# Editing a nanobody against CopZ

Our target is the copper chaperone CopZ from Streptococcus: MKQTLKLKNLSCQNCVKHVTNHLLDLDGVEEVKIQLEEQLAEVATSVAYDLERYQEVLEDTIYEVEELV

Our starting binder is this nanobody, numbered sequentially along its chain: QVQLQESGGGLVQAGGSLRLSCTTSGFTDAIVLLSWFRQAPGEEREFVGAIDLEGGSTDYADSVKGRFTISRDNAKNTFYLQMNSLKTEDTAVYYCAAEVPRPENPRLPSAYWGQGTQVTVSS

Here is the predicted structure of the unmutated complex.
């Protein structure tokens, strides 16, 4: 299944790499594709997570999850 | 543990210039990204700009592009935000943030934040 996240504060391709690595650490997440200019992440996952869980994943970073689209 | 201290804030007239400093201490050689944010009262924290220390590139929010410049002085462990052509809408508390790789999982950097410095732009 796929979940789409609206993100904040990504400014460069290394930011994309860091957010991608954080999201891939979640159980069941298989692939993450980030569109930097749109601030969107497409998450291919066998486990559907809610908004709060995605927000917790990035809690110690400069990046934020604004909403599940 | 990385610590950050902003300084250089103050009152300035519109059209003026101000330079903020972010002095880093601790494991400063481990910093991989240095960012500036700002927050006006009652608003969400806003990205201002960043310098990617792995590649050396900079990026800026559209609202400040061409007016603000991030630079670094390695000898002083200090990063700068040069703010030119200041507008009243630039009034905010400015924060610097450093991303540092975690020792147990270096591909997952954590952010460390400064306490902020107030910039007030009067018309």
């Amino acid at each position: 299944m796929k979940q789409t996240l609206k993100l904040k504060n990504l400014s460069c391709q290394n930011c994309v790499k860091h957010v991608t690595n954080h999201l891939l650490d979640l159980d069941g997440v298989e692939e993450v594709k980030i569109q930097l200019e749109e601030q969107l992440a497409e998450v291919a996952t066998s486990v559907a997570y809610d908004l709060e869980r995605y927000q917790e994943v990035l809690e110690d970073t400069i990046y934020e999850v604004e909403e599940l689209v | 543990q990385v610590q950050l201290q902003e300084s250089g804030g103050g009152l300035v007239q519109a059209g003026g210039s101000l330079r903020l400093s972010c002095t880093t201490s601790g494991f400063t050689d481990a910093i991989v990204l240095l960012s500036w944010f700002r927050q006006a009262p009652g608003e969400e924290r806003e990205f201002v700009g960043a310098i990617d220390l792995e590649g050396g590139s900079t990026d800026y929010a559209d609202s400040v592009k061409g007016r603000f410049t991030i630079s670094r002085d390695n000898a002083k462990n200090t990063f700068y935000l040069q703010m030119n052509s200041l507008k009243t809408e630039d009034t905010a508390v400015y924060y610097c943030a450093a991303e540092v790789p975690r020792p147990e999982n270096p591909r997952l950097p954590s952010a460390y934040w400064g306490q902020g410095t107030q910039v007030t732009v009067s018309s």

Nothing here is measured: every structure and every effect on binding is a computational prediction.

## The target's helix and Tyr63

We begin with p.Glu54Gln/p.Leu108Tyr. The binder's Glu54, in CDR2, hydrogen-bonds to the target's Asn14 and forms a salt bridge with its Lys17, while Leu108, in CDR3, rests against the target's Asn21 and His22. With these edits, the predicted affinity falls sharply. No reliable binding pose emerges, so we have no new contacts to inspect and cannot divide the blame between the lost charge and the bulkier ring. We keep the starting design.

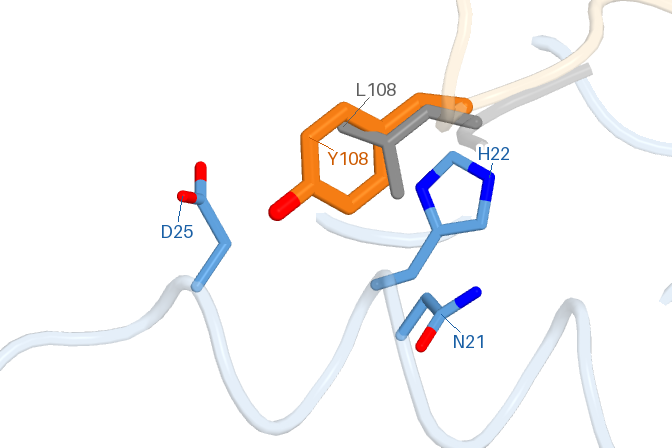
Here is p.Leu108Tyr, with the old side chain gray, the new one orange, and the target's Asn21, His22 and Asp25 blue. Throughout, dashed lines are the polar contacts of just the one model drawn; the description keeps to bonds found in a majority of the models.

Next comes p.Glu99Asp. This CDR3 glutamate hydrogen-bonds to the target's His18 and Tyr63, and also lies against that tyrosine. With aspartate, the binder's computed hold loosens dramatically, and we drop the edit. Again the complex cannot be placed with confidence. Aspartate has the same charge but is one methylene shorter, which suggests that reach matters here.

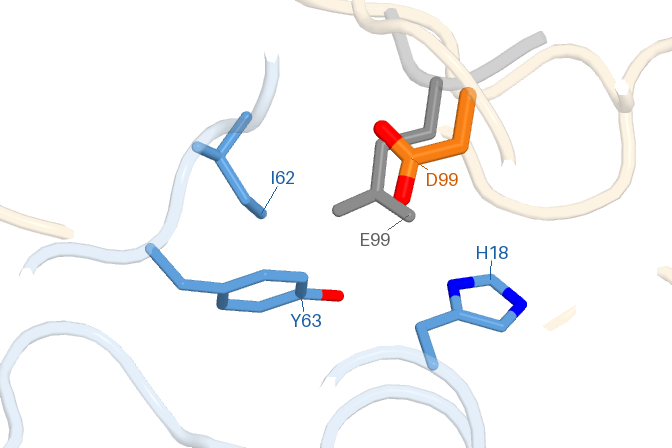
We see p.Glu99Asp beside the target's His18, Ile62 and Tyr63.

## The Ser11 loop and the adjoining helix

Now consider p.Asp59Ser, in CDR2, where the aspartate sits against the target's Ser11. The substitution enhances predicted affinity, giving us a new best design so far. Serine keeps that contact and adds a hydrogen bond to the backbone of Ser11, while the binder's Glu54 gains one to the target's His18. A small, neutral hydroxyl probably fits this loop more easily than a carboxylate, which is costly to pull out of water.

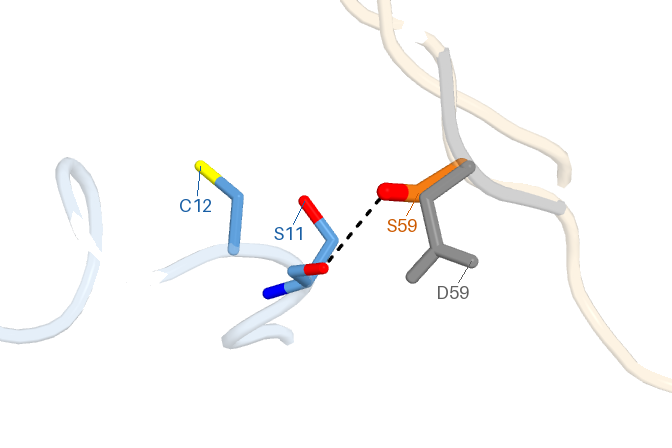
The p.Asp59Ser edit appears with the target's Ser11 and Cys12.

Carrying Ser59 forward, we try p.Leu108Phe. The leucine now touches Asn21, His22 and Asp25 on the target's helix. In the prediction, this variant looks like a worse binder than the best design so far, so leucine stays. Phenylalanine touches the same residues, and the binder's Arg102 gains a salt bridge to the target's Asp60. But the binder loses hydrogen bonds from Glu54 to the target's His18 and from the backbone of Arg107 to the target's Asn21. Perhaps the larger ring nudges the loops out of place.

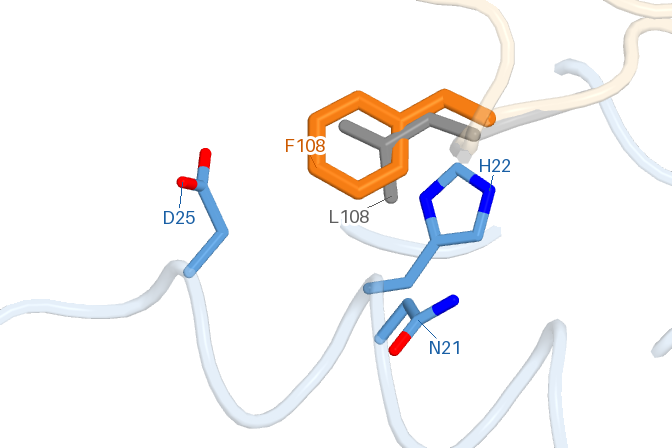
This is p.Leu108Phe with the target's Asn21, His22 and Asp25.

What about p.Ala50Asn? This CDR2 alanine only grazes the target's Ser11. The computed effect on binding is unfavorable, and we keep alanine. Asparagine does hydrogen-bond to Ser11, but the bond from the binder's Glu54 to the target's His18 disappears. Fitting a larger, polar group here may cost more than its hydrogen bond repays.

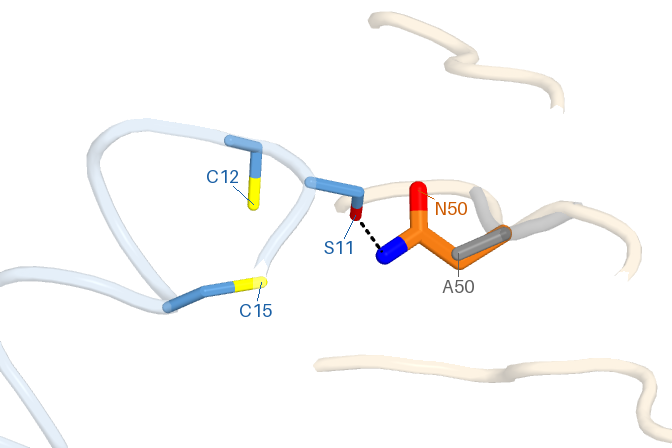
Here p.Ala50Asn is shown with the target's Ser11, Cys12 and Cys15.

The next design carries p.Glu54Arg. The glutamate lies against the target's Asn14, pairs with its Lys17 and hydrogen-bonds to its His18. With arginine, the modelled affinity falls, so glutamate remains. In place of the salt bridge, we have a positive charge close to the positive Lys17. Trading attraction for repulsion is the likely cause.

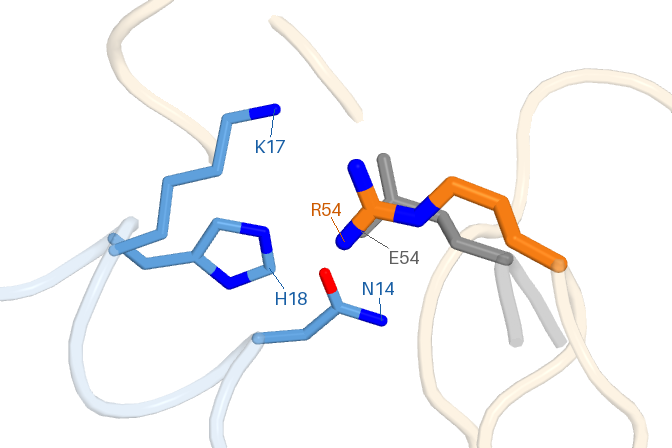
We see p.Glu54Arg with the target's Asn14, Lys17 and His18.

In CDR1 we have p.Leu33Tyr, where the leucine contacts Cys15 on the target's helix. With this edit, the predicted hold loosens greatly, and we keep leucine. There is no trustworthy pose to examine, so contacts cannot explain the result. One possibility is that the space accepts leucine but is too tight for a long, rigid phenol.

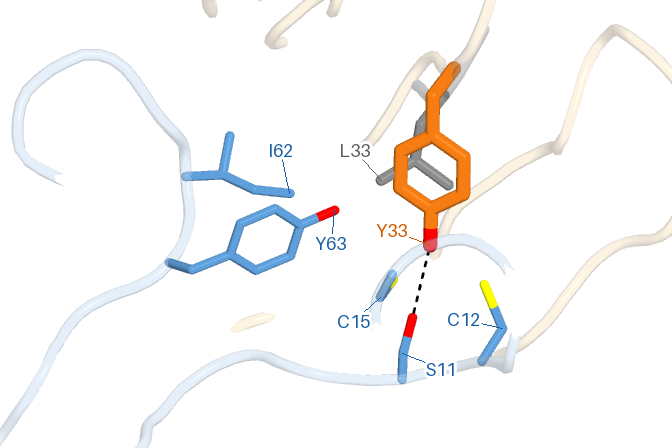
The p.Leu33Tyr edit appears among the target's Ser11, Cys12, Cys15, Ile62 and Tyr63.

## CDR3 and the Asp60 loop

We turn to p.Ala111Ser, in CDR3. The alanine makes a backbone-to-backbone hydrogen bond with the target's Asp60 and nestles against its Thr61. The substitution reduces predicted affinity and is set aside. Yet serine keeps those contacts and adds a hydrogen bond to the backbone of the target's Ile62, while the binder's Glu99 settles against the target's His18. The contacts alone don't explain the loss; burying a hydroxyl may be expensive here.

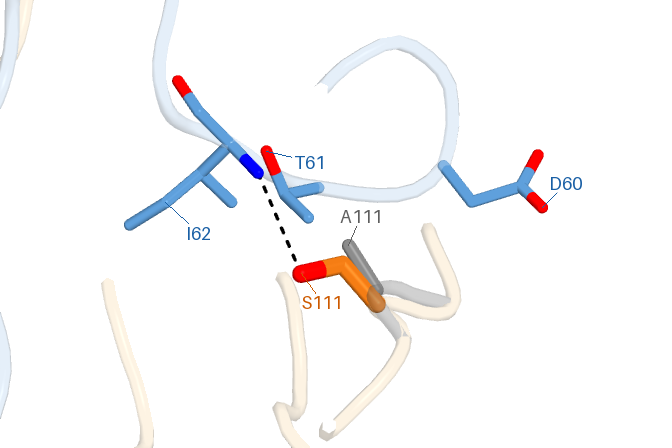
This is p.Ala111Ser beside the target's Asp60, Thr61 and Ile62.

Now take p.Pro109Val/p.Ala111His. The proline, also in CDR3, leans on the target's His18, and the alanine meets its Asp60 and Thr61 as before. This variant is predicted to be a better binder than the best design so far, so both edits go forward. Val109 still touches His18, and its backbone hydrogen-bonds to the target's His22. His111 keeps alanine's contacts and extends to the target's Ile62 and Tyr63. Elsewhere, the binder's Arg102 pairs with Asp60, and its Glu54 lets go of His18. This design alone cannot tell us which edit helps.

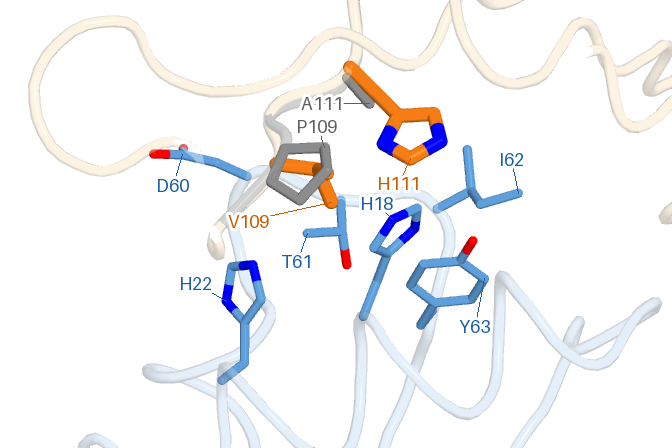
Here is p.Pro109Val/p.Ala111His with the target's His18, His22, Asp60, Thr61, Ile62 and Tyr63.

From there, p.His111Ala restores alanine, replacing a histidine that spans the target's Thr61, Ile62 and Tyr63 and bonds through its backbone to Asp60. The predicted effect is favorable, and this becomes the best design so far. Alanine retains just the backbone bond and the Thr61 contact, so the histidine appears to be a burden despite touching more.

We can now credit Val109, the only difference from the design with Ser59 alone. Unlike proline, valine has a backbone NH and no ring restraining its backbone, which may allow the bond to the target's His22.

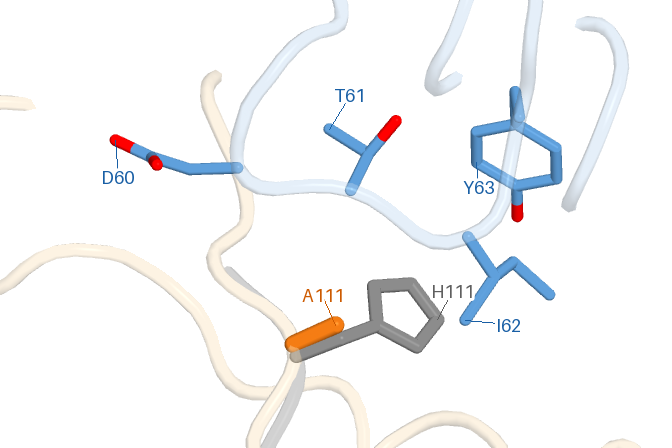
We see p.His111Ala with the target's Asp60, Thr61, Ile62 and Tyr63.

Next door is p.Ser110Arg, at a serine that only brushes the target's Asp60. With arginine, the computed affinity stays about where it was, and we keep serine. Arginine also hardly meets Asp60 and forms no salt bridge with it, perhaps because this side chain points mostly toward solvent.

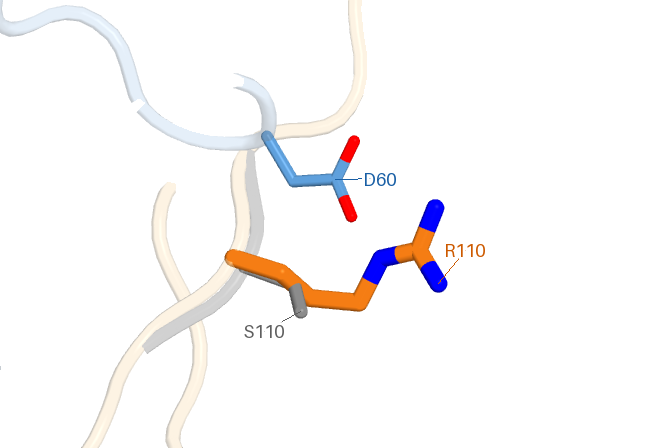
The p.Ser110Arg edit is shown with the target's Asp60.

## CDR2, from the target's Ser11 to Lys17

Back in CDR2, p.Ala50Gly removes the methyl group from a residue that lightly touches the target's Ser11. The predicted hold is essentially unchanged, and alanine stays. Glycine makes no lasting contact, and the binder loses both Leu33's contact with the target's Cys15 and Ser59's hydrogen bond to Ser11. The methyl seems dispensable, and the advantage of Ser59 may lie partly in removing aspartate.

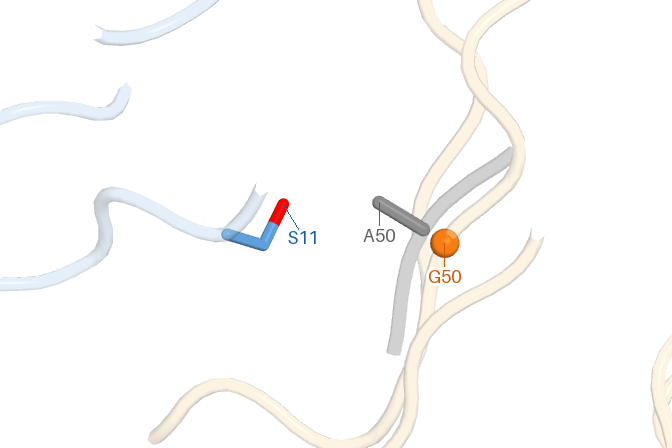
This is p.Ala50Gly with the target's Ser11.

Then comes p.Asp52Ser/p.Glu54Arg. The binder's Asp52 touches the target's Cys12 and Asn14, hydrogen-bonding to the latter, while its Glu54 touches Asn14 and pairs with the target's Lys17. Together, the substitutions reduce modelled affinity, and neither is kept. Ser52 preserves the hydrogen bond but not the packing, Arg54 finds no stable partner, and the binder's Leu33 leaves the target's Cys15. Since Arg54 is unfavorable alone, it may account for the loss; we cannot judge Ser52 separately.

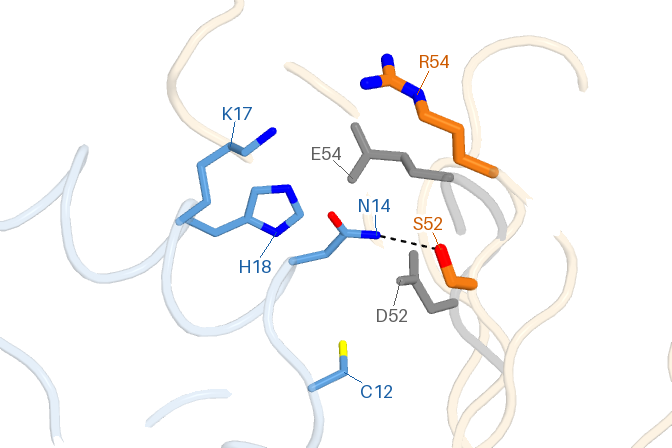
Here is p.Asp52Ser/p.Glu54Arg with the target's Cys12, Asn14, Lys17 and His18.

## The Asp60 loop and the helix around Asn21

With p.Ser110Asn, we return to the CDR3 serine that skims the target's Asp60. In the prediction, this variant looks neither better nor worse than the best design so far, which we retain. Asparagine's contact is just as marginal, fitting the idea that this side chain contributes little.

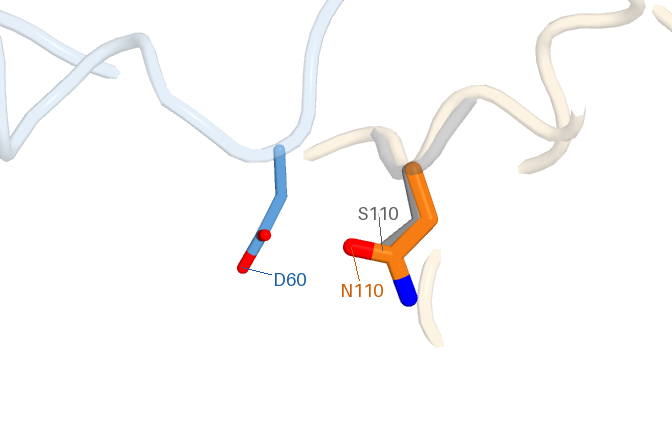
We see p.Ser110Asn with the target's Asp60.

Now p.Arg107Gly. This CDR3 arginine lies against the target's Asn21, hydrogen-bonds to it through the backbone, and forms a salt bridge with the target's Asp25. The edit has no appreciable predicted effect and is not carried forward. Glycine keeps only the backbone bond, and the binder's Glu99 loses its bond to the target's His18. The salt bridge may be worth little, as is common where water competes for the charges.

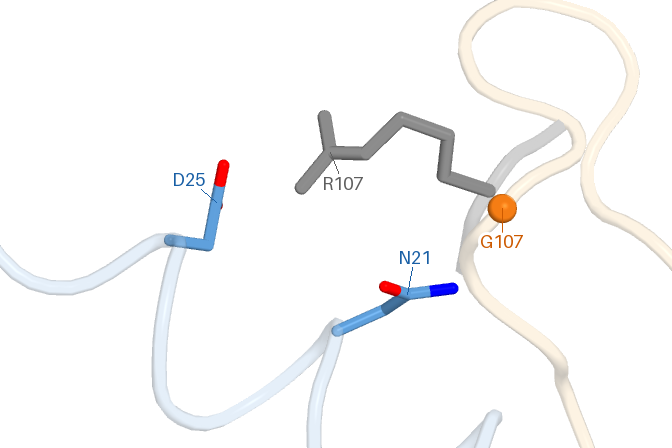
The p.Arg107Gly edit appears with the target's Asn21 and Asp25.

Next is p.Leu108Thr, where the leucine rests on the target's Asn21 and His22. With threonine, the expected affinity remains about the same, so we stay with leucine. Threonine touches the same residues; the binder's Asn105 gains a hydrogen bond to the target's Asp25, and its Glu99 loses the one to the target's His18. A smaller side chain apparently suffices here.

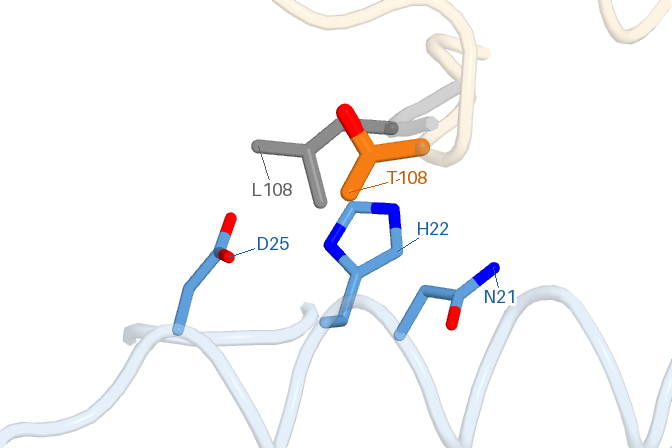
This is p.Leu108Thr beside the target's Asn21, His22 and Asp25.

The edit p.Leu108Pro replaces that same leucine, lying against the target's Asn21 and His22. With proline, the modelled hold loosens severely, and the edit is dropped. Proline touches only His22. Since threonine is tolerated, smaller size is an unlikely explanation; more probably, proline forces the backbone into a shape that suits this helix poorly.

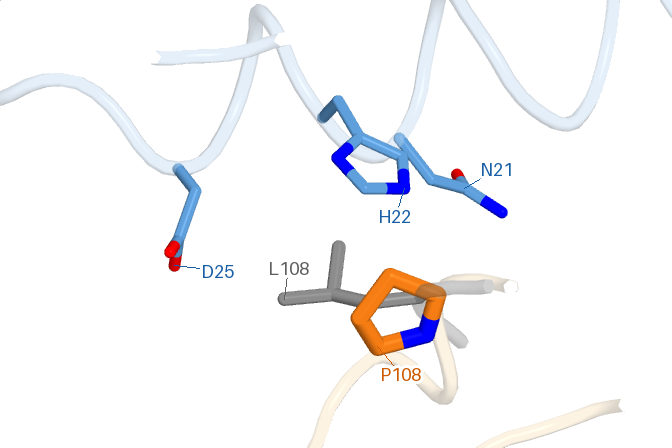
Here p.Leu108Pro is shown with the target's Asn21, His22 and Asp25.

Consider p.Val32Ile/p.Arg102Leu. The binder's Val32, in CDR1, scarcely reaches the target's His18, and its Arg102, in CDR3, forms a salt bridge with the target's Asp60. The pair is roughly neutral for predicted affinity, and we keep neither. Isoleucine makes fuller contact with His18, Leu102 has no steady partner, and the binder's Leu108 now reaches the target's Asp25. A gain may be cancelling a loss, or both edits may matter little.

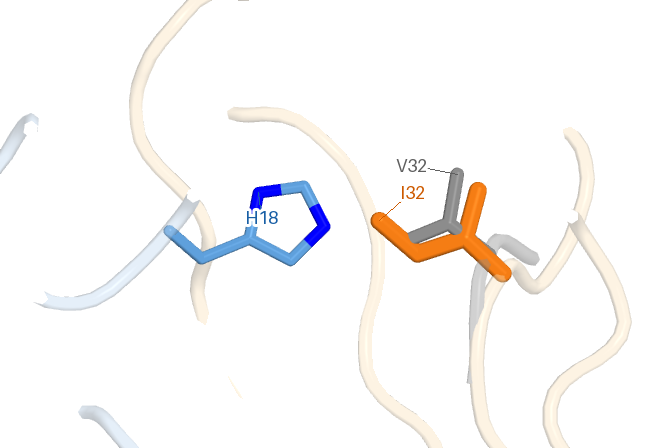
We see p.Val32Ile with the target's His18.

Now take p.Ala111Arg, at the alanine that sits against the target's Thr61 and shares a backbone hydrogen bond with its Asp60. This variant is predicted to bind far worse than the best design so far, so alanine stays. Arginine keeps the backbone bond, hydrogen-bonds to the backbones of the target's Glu59 and Thr61, and lies along its Asp60, Thr61 and Ile62. Meanwhile, the binder's Trp113 loses contact with Ile62, and its Glu99 trades a bond to the target's His18 for one to the Ile62 backbone. With serine and histidine also unfavorable, we can infer that this site has little tolerance for anything larger or more polar than alanine.

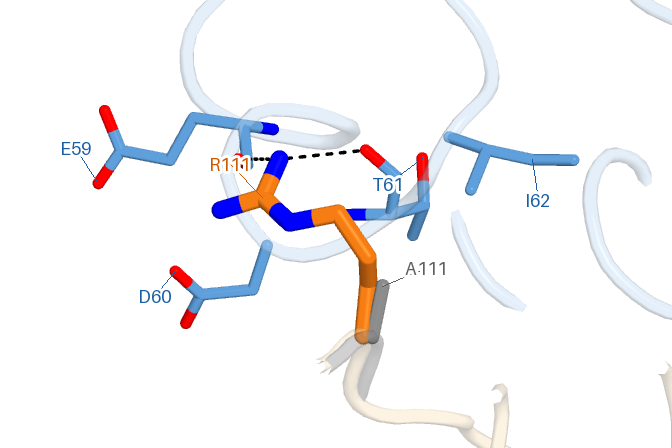
The p.Ala111Arg edit appears with the target's Glu59, Asp60, Thr61 and Ile62.

## The whole interface

The best design overall is p.Asp59Ser/p.Pro109Val. It is predicted to bind far better than the starting nanobody, and its interface is modelled with confidence.

Its sequence is: QVQLQESGGGLVQAGGSLRLSCTTSGFTDAIVLLSWFRQAPGEEREFVGAIDLEGGSTSYADSVKGRFTISRDNAKNTFYLQMNSLKTEDTAVYYCAAEVPRPENPRLVSAYWGQGTQVTVSS

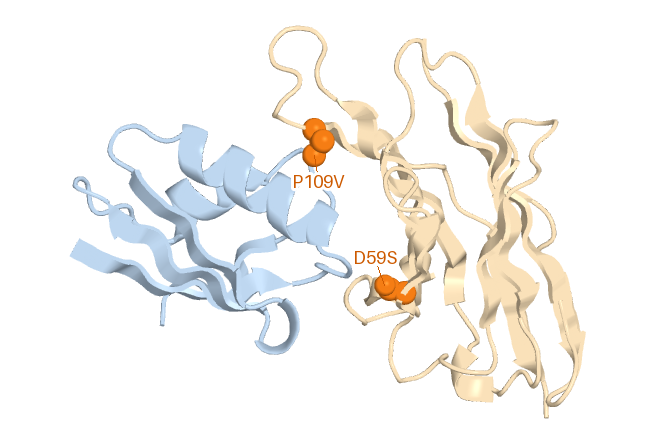
The whole complex shows CopZ in pale blue and the binder in pale orange, with the side chains of p.Asp59Ser/p.Pro109Val as orange spheres.

So what does CopZ want from a binder? Along its helix, the predictions favor glutamate at binder position 54, opposite the target's Lys17, and the full reach of glutamate at 99, toward its His18 and neighboring Tyr63. They favor moderately sized side chains at binder positions 33, 108 and 109: leucine against the target's Cys15, leucine or threonine against its Asn21 and His22, and valine against its His18, with a backbone free to bond to His22.

At the target's loops, they favor small binder residues: serine at 59 and alanine or glycine at 50 near Ser11, and alanine at 111 beside Asp60 and Thr61. The binder's Asp52 meets the target's Cys12 and Asn14, while its framework sets Phe37 and Trp113 against the target's Ile62, Phe47 against Ser11 and Glu44 against Lys8, though none of these is tested alone. Binder positions 107 and 110 appear forgiving.

The predictions argue against aromatic bulk at binder positions 33 and 108, proline at 108 or 109, positive charge at 54, a shorter acid at 99, and enlarging the alanines at 50 and 111, even when doing so adds hydrogen bonds.